# Side-chain replacements in a minibinder against a bacterial tRNA nucleotidyltransferase

The target was a bacterial tRNA nucleotidyltransferase, possibly a single domain of it, with this sequence: MTGYTRTSRAADALRAVKITPHFLPHADGSVLIECGNTKVICTASIDESVPPFLRGKGQGWVTAEYGMLPASTATRMRREAAAGKQGGRTQEIQRLIGRSLRAAVDMAKLGERQILIDCDVIQADGGTRTASISGAYVALALAMKNCFRTVGLPKTR

The binding site combined an exposed strand edge with a neighbouring helical surface. The binder, 70 residues long, started from this sequence: QTLIFYAEGPAEPEAIALDYLFDELGVSAERRRLIMALLAPLFAEEGVNVSADDDGRVVTRLDTPDDDDN

Backbone model:
């Protein structure tokens, strides 16, 4: 007889991020990002206009919107559009996404256009906002490569 | 074409993906440090401390549960 005990570390499991590009055909850049069971659709759409405060300044812009499907959580969330307003946490995260993406982009090289980022959580299992940021970066990169041939070059007018 | 990033131990695969994407976008080390400083509170809510080192590489560390949002 032998007393045998083997301990295993809870952290032995691999954690993976899976990124499926070109997930939505109408977007200029798109991905499905999966982090474990968390799933977020991230898209980038190029708009050839800029917000009024940037008109005529030769600079672009990047903004983001963030939302969660009502059934993405264990307890159904009411769709914010049906409620007529966004919660403060939604507003905070979409501003953070926009700020972080703008820090990565040379707005003068982007030219007078803006990139509209949408992050939509379809399944929430922790880390929805960090997954959304990573997916948004990929969608942004795809949109810039597809529309400008190289990162940061303006589209031919 | 699907991209997959794996992490074991204290590393966070989202942060590994960001490091790769900073390279692809040509983001300077100074801008990476700014970006990671902006994102650090968000990652801390998930129990991961992130920063950028002097070369702009994303550094992650799992922490004891001290990010309390009770």

Binder strand 1 paired with the target's strand at R15 to I19. Binder helix 1 ran from that strand along the target helix bearing S134, Y137 and A141, while binder helix 2 covered target residues from I93 to A104 and around R129.

All structures and effects described here were predicted, and none rests on a binding measurement. At each step, a script made one or two replacements in the parent, the best design up to that point. Replaced residues always belong to the binder.

## Strand 1 and the two binder helices

Step 1 combined L18->F + I35->P. L18, in helix 1, had rested against target Y137, and I35, in helix 2, against target A103 and A104. In this variant, the binder's predicted hold on the target was weaker, and the parent was kept. No reliable bound arrangement emerged. Proline lacks a backbone amide hydrogen and may have disrupted helix 2, although its effect could not be separated from that of the bulkier phenylalanine.

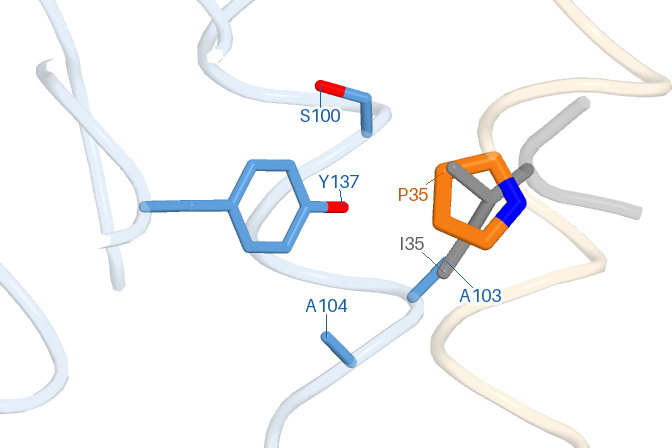
I35->P laid onto the parent's pose near target A103 and A104, with the old side chain gray, the new one orange and target residues blue. The close-ups each come from a single predicted structure, whose polar contacts are dashed; the text goes by what most predictions agree on, which may be fewer bonds.

Step 2 combined E8->I + P13->V. E8, in the loop after strand 1, had touched target L14, and P13, early in helix 1, had lain against target R15, A16 and V17. With this pair, predicted binding weakened, so neither replacement was retained. The binder could not be placed with confidence. Branched side chains may have fitted poorly beside the target strand, but either change could have been responsible.

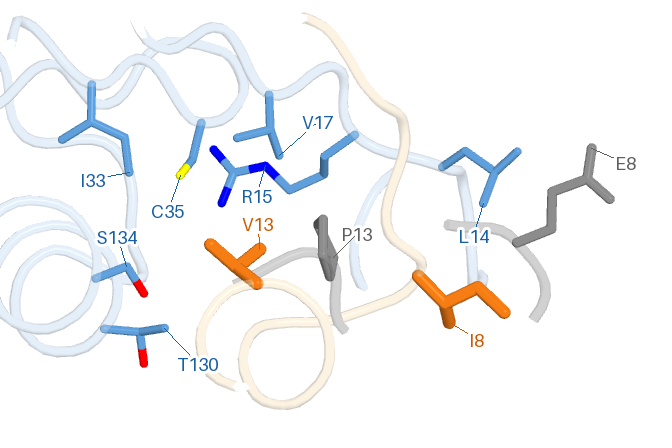
E8->I + P13->V beside target L14, R15 and V17.

Step 3 combined F5->Y + L18->M. F5, in strand 1, had formed a backbone hydrogen bond with target V17 and leaned on I19, while L18 had contacted target Y137. The predicted effect of the pair was weaker binding, and it was dropped. The modelled complex was too uncertain to read. A hydroxyl near a nonpolar surface and a more flexible side chain in helix 1 were both plausible costs.

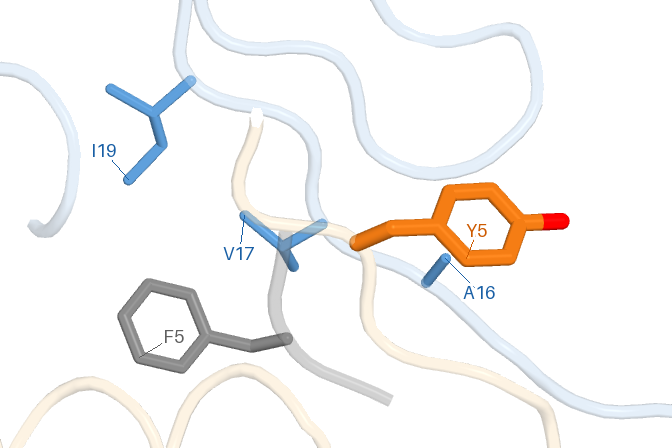
F5->Y laid onto the parent's pose, with target A16, V17 and I19.

Step 4 combined A7->F + E46->D. A7 had paired through its backbone with target R15. E46, in helix 2, had hydrogen-bonded to the backbone of target G127 and formed a salt bridge with R129. These replacements were expected to make binding weaker, and the parent stood. No dependable pose was obtained. Phenylalanine may have crowded the strand pairing, or the shorter aspartate may have fallen short of its partners.

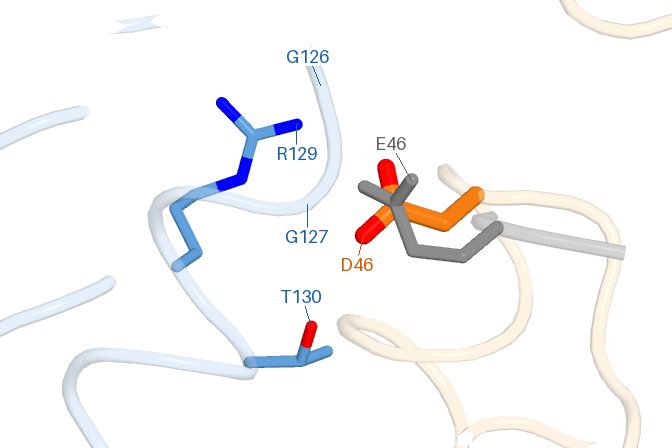
E46->D near target G127, R129 and T130.

Step 5 made Y6->D in strand 1, where the tyrosine had covered target L14 and A16. Computed against the parent, the outcome was about flat for binding, and Y6 stayed. The aspartate only grazed target A16, the binder shifted, and the backbone hydrogen bond from binder A7 to target R15 disappeared. The contacts did not explain why these losses cost so little.

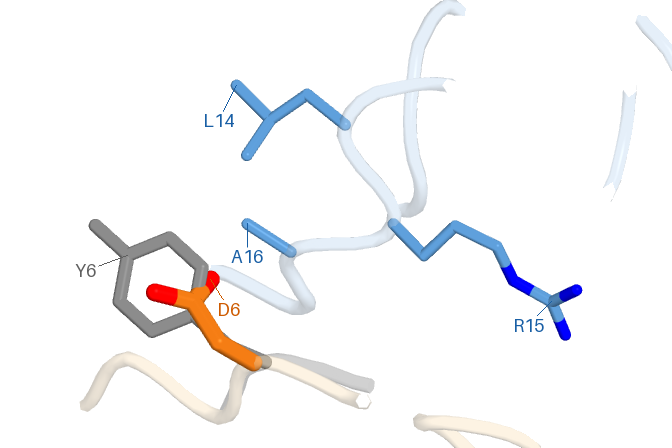
Y6->D alongside target L14, R15 and A16.

## The face of helix 1

Step 6 made L21->A, at a leucine that had sat against target Y137 and V138. Swapped into the parent, the change greatly boosted predicted binding, and the variant became the new parent. Alanine still reached both residues. Binder L18 gained contact with target S134, binder Y20 with target V138, and binder L25 with target L140, although losses included the salt bridge from binder E46 to target R129. The leucine had probably been too large, keeping helix 1 from settling against the target helix.

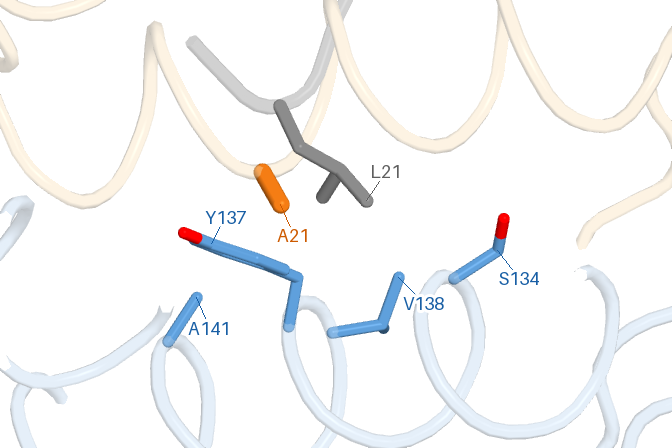
L21->A facing target S134, Y137, V138 and A141.

Step 7 made E14->I. In the parent, this glutamate had formed a salt bridge with target R6 and touched C35. In the E14->I variant, the binder's modelled hold was essentially unchanged, and E14 was kept. Isoleucine lay against target T130 and S134, and the pose moved, drawing binder P13 away from target R15 and A16. New packing may have roughly offset the lost charge pairing.

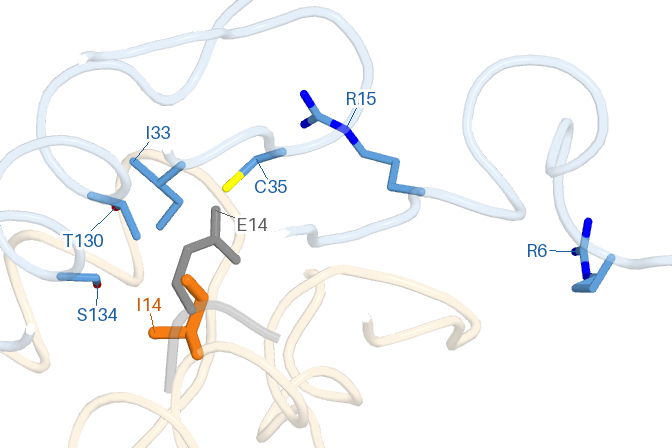
E14->I among target R6, C35, T130 and S134.

Step 8 made P13->G, removing the ring that had met target R15, A16 and V17. With P13->G, predicted binding improved, and the replacement was carried forward. Glycine itself hardly reached target V17. Its neighbour E14, however, gave up the salt bridge to target R6 and gained hydrogen bonds to target T130 and the backbone of A131. The extra room or backbone freedom probably let the start of helix 1 seat that glutamate more favorably.

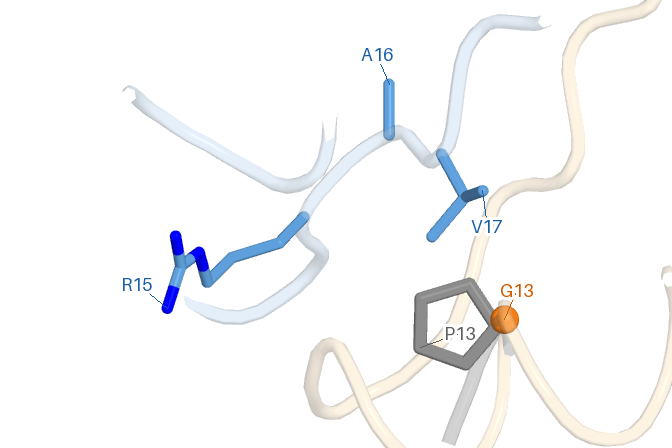
P13->G next to target R15, A16 and V17.

## The helix 2 patch and the strand edge

Step 9 made L39->R in helix 2, where the leucine had nestled among target L96, S100 and I133. The predicted effect was much weaker binding, and L39 remained. Of those partners, arginine kept only S100, and it brought its positive charge close to target R99. Binder L42 also lost target I93. Charge repulsion and lost hydrophobic packing probably acted together.

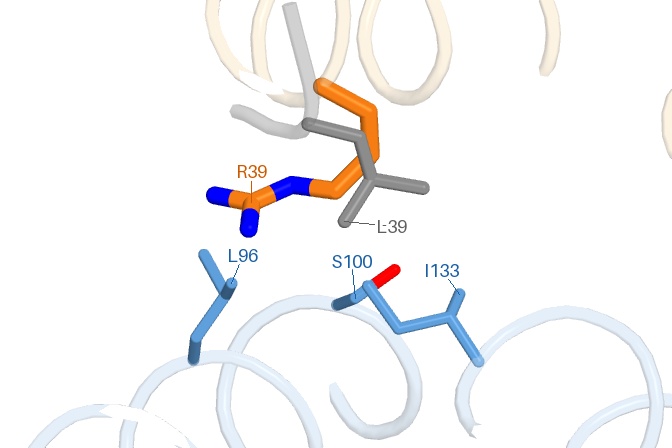
L39->R with target L96, S100 and I133.

Step 10 made L42->M, one helical turn further on. The leucine had contacted target I93, L96, R129, T130 and I133. Binding was expected to be neither stronger nor weaker, so the parent was retained. Methionine kept target L96, R129 and I133, and binder E46 regained its salt bridge with target R129. A nonpolar chain of similar size apparently filled the site adequately.

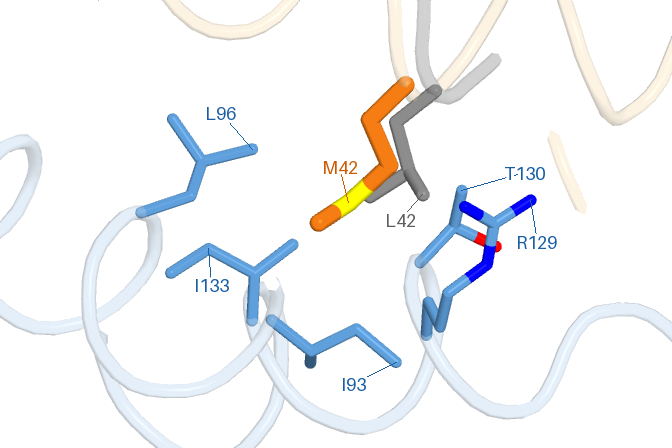
L42->M surrounded by target I93, L96, R129, T130 and I133.

Step 11 made L3->W in strand 1. The leucine had both touched target I19 and shared a backbone hydrogen bond with it. Computed against the parent, binding came out about level, and the replacement was not adopted. Tryptophan preserved these interactions and extended to target P21 and V138, but binder A21 lost target V138, and binder E24 lost a salt bridge to target K145. The larger ring seemed to trade one set of contacts for another.

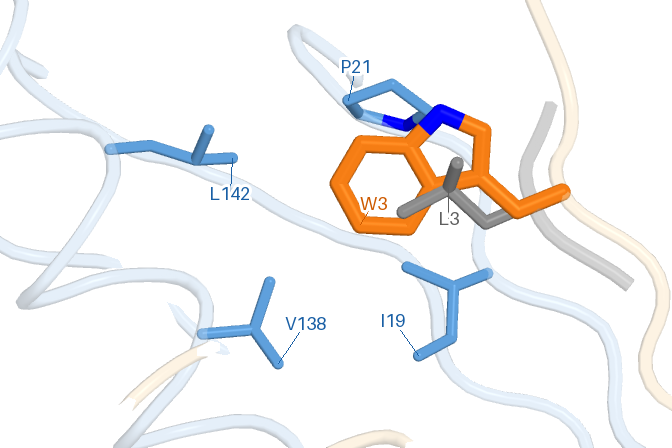
L3->W near target I19, P21, V138 and L142.

Step 12 made G13->Y, where the glycine had been in marginal contact with target V17. Introduced into the parent, the change impaired predicted binding, and glycine stayed. Tyrosine lay against target R15 and V17, and binder L38 gained contacts, while binder I35 lost target Y137. The added contacts gave no clear account of the decline. Together with step 8, the result suggested that this position was best left without a side chain.

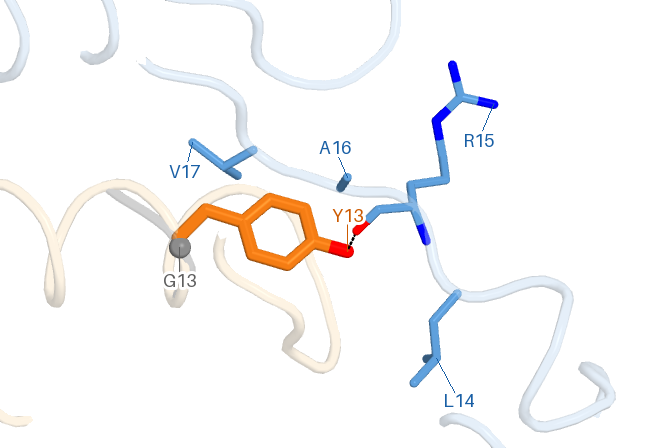
G13->Y beside target L14, R15, A16 and V17.

## Along the target helix from T130 to K145

Step 13 combined G9->T + L18->I. G9, in the loop before helix 1, had made no consistent contact, whereas L18 had met target S134 and Y137. In this variant, the binder's predicted hold was stronger, and both replacements passed into the parent. Threonine only brushed target R15, and isoleucine kept the leucine's partners. Elsewhere, binder E14 gained target V17 but lost its hydrogen bond to A131, and binder L38 gained target L96 and R99. A stiffer loop or a better-fitting side chain might have helped, but neither replacement was tested alone.

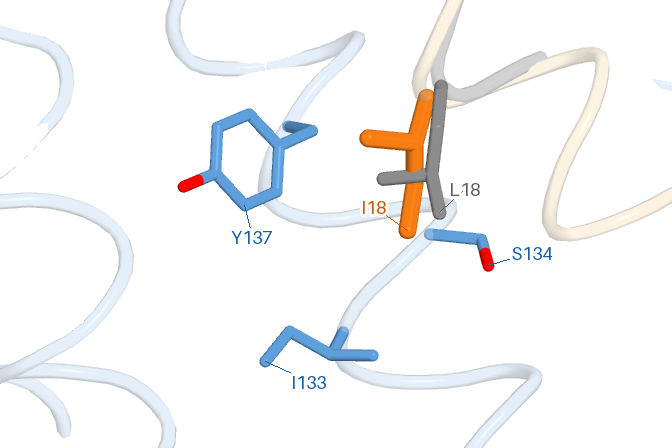
L18->I facing target I133, S134 and Y137.

Step 14 made F43->R in helix 2, where the ring had covered target T130 and I133. With F43->R, modelled binding weakened sharply, and the variant was discarded. Arginine retained only T130. Binder E14 lost its packing against target V17 and A131, and binder A7 lost its backbone hydrogen bond to target R15. A charge in this largely nonpolar spot probably unsettled the adjoining interface as well.

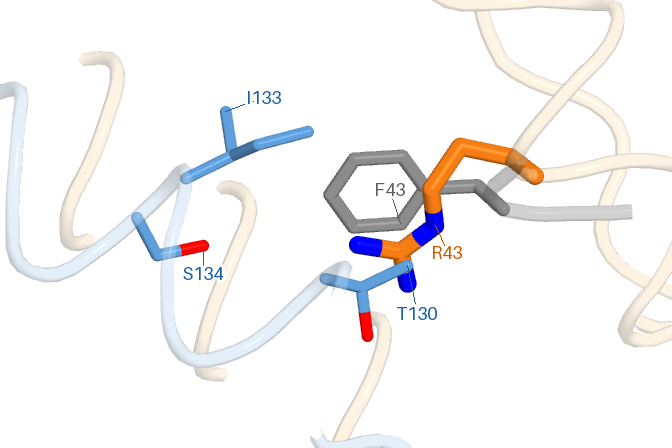
F43->R by target T130, I133 and S134.

Step 15 combined E24->Q + R57->N. E24, in helix 1, had only skimmed target A141 and K145, and R57, in strand 3, had had no lasting contact with the target. The predicted effect was little change in binding, and neither replacement was kept. Glutamine lightly touched target A141 and R157, asparagine found no regular partner, and binder L25 lost target Y137. Both positions appeared too peripheral for these changes to matter.

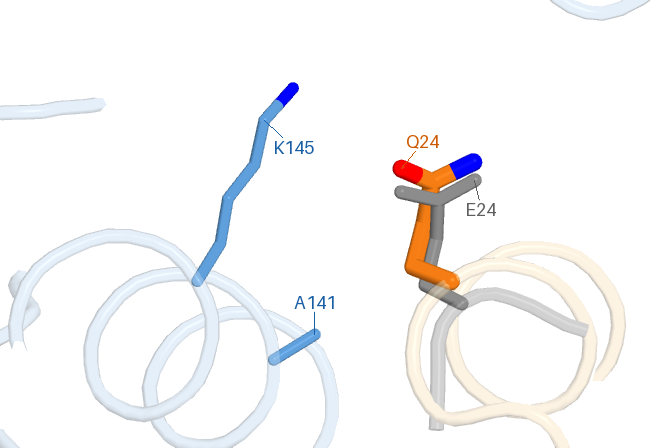
E24->Q near target A141 and K145.

Step 16 made Y20->D in helix 1, at a tyrosine that had leaned on target V138. The replacement was expected to make binding far weaker, so Y20 was retained. The variant had no trustworthy placement on the target. Aspartate may have been costly because it put a charge beside a nonpolar residue in place of an aromatic ring, and because it supports helices poorly.

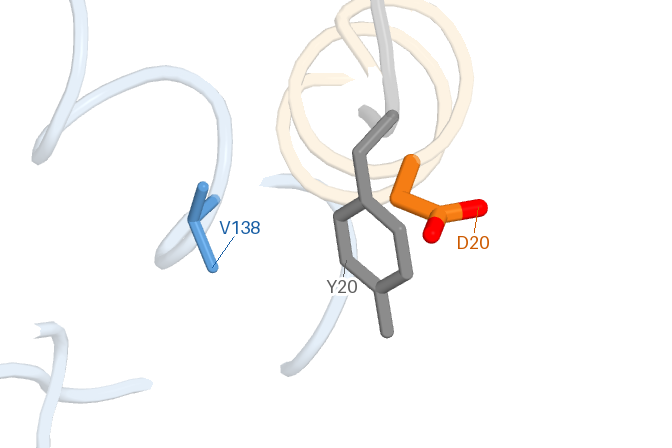
Y20->D laid onto the parent's pose beside target V138.

Step 17 made F22->L, also in helix 1, where the phenylalanine had contacted target Y137. Computed against the parent, the outcome for binding was roughly neutral, and F22 stayed. Leucine still reached Y137, although binder Y20, L25 and L38 lost contact with target V138, Y137 and L96, respectively. Hydrophobic character seemed to matter more here than an aromatic ring.

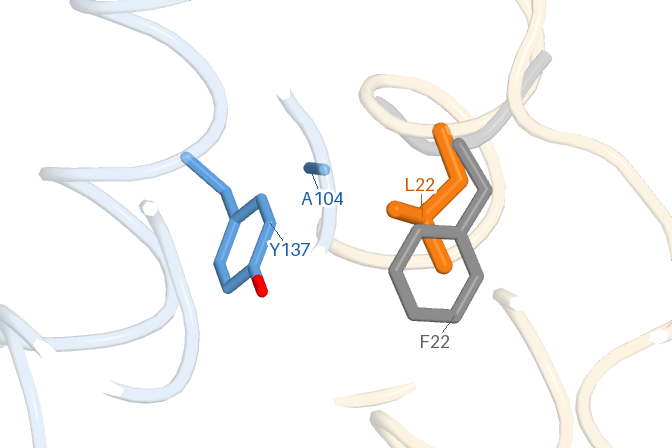
F22->L with target A104 and Y137.

## The middle of strand 1

Step 18 made F5->H. The phenylalanine had rested on target I19 while its backbone paired with target V17. Placed in the parent, the change impaired predicted binding and was set aside. Histidine kept the backbone bond but not the I19 contact, and binder I18 and A21 lost target Y137 and V138, respectively. A polar ring may have been poorly suited to these nonpolar surroundings.

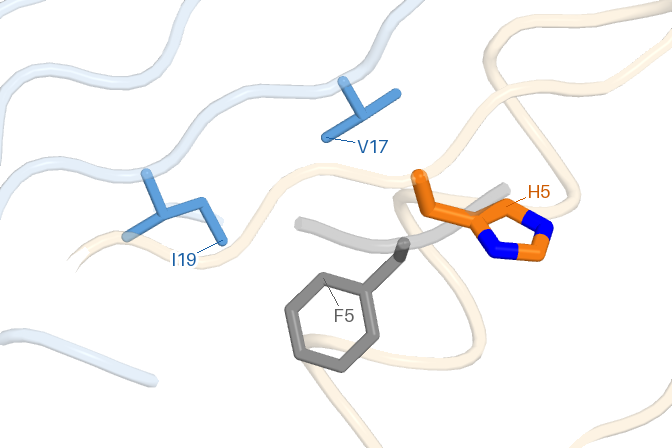
F5->H alongside target V17 and I19.

Step 19 made F5->I, replacing the same phenylalanine at target V17 and I19. In the F5->I variant, the binder's predicted hold was about the same, and the parent was kept. Like histidine, isoleucine preserved the backbone bond and lost the I19 contact. That loss alone was therefore unlikely to explain step 18, and hydrophobicity seemed the more important property.

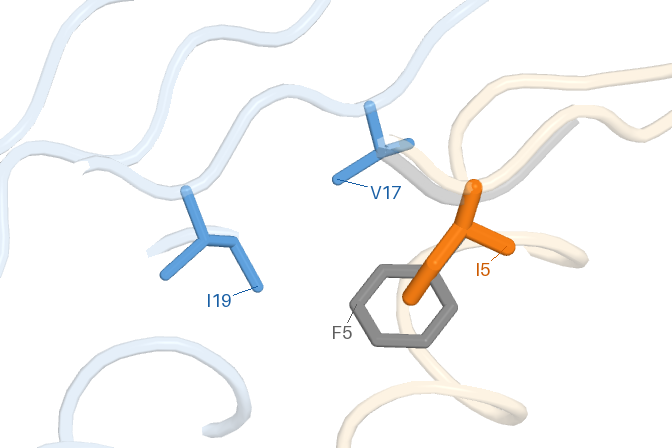
F5->I alongside target V17 and I19.

## The interface as a whole

The best design overall came from step 13 and carried G9->T + P13->G + L18->I + L21->A. It was predicted to bind far better than the starting design, and its interface was modelled with confidence. Its sequence was: QTLIFYAETPAEGEAIAIDYAFDELGVSAERRRLIMALLAPLFAEEGVNVSADDDGRVVTRLDTPDDDDN

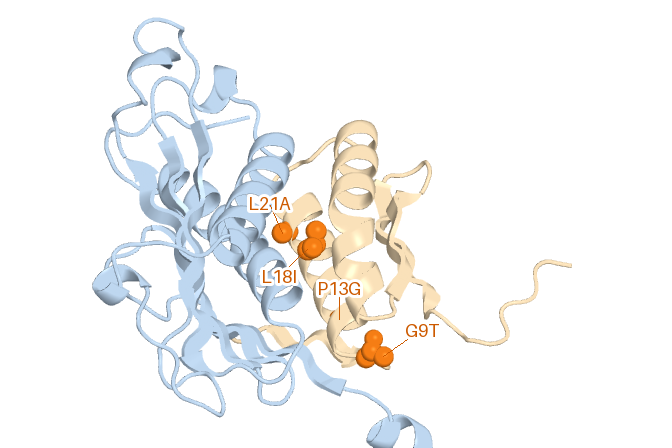
The whole final complex, with the target pale blue, the binder pale orange and the side chains that differ from the start as orange spheres.

The predictions favored a binder that paired with the target's strand edge and laid two helices against the adjacent surface. Binder positions 3, 5 and 7 supplied backbone hydrogen bonds to target I19, V17 and R15. Position 5 did best with a hydrophobic side chain, whereas positions 3 and 6 each tolerated a substantial change.

In binder helix 1, the predictions favored small residues where the approach was close: glycine at 13 and, above all, alanine at 21. Around them, binder I18, Y20, F22 and L25 provided hydrophobic or aromatic cover for target Y137 and V138, with I18 having been favored only in company with T9. Binder E14 hydrogen-bonded to target T130, though isoleucine had served about as well in an earlier parent. In helix 2, nonpolar residues at 39, 42 and 43 covered the target patch around L96, T130 and I133.

The predictions weighed most heavily against arginine at binder position 39 or 43 and aspartate at 20. They also disfavored leucine in place of alanine at 21, tyrosine at 13 and histidine at 5.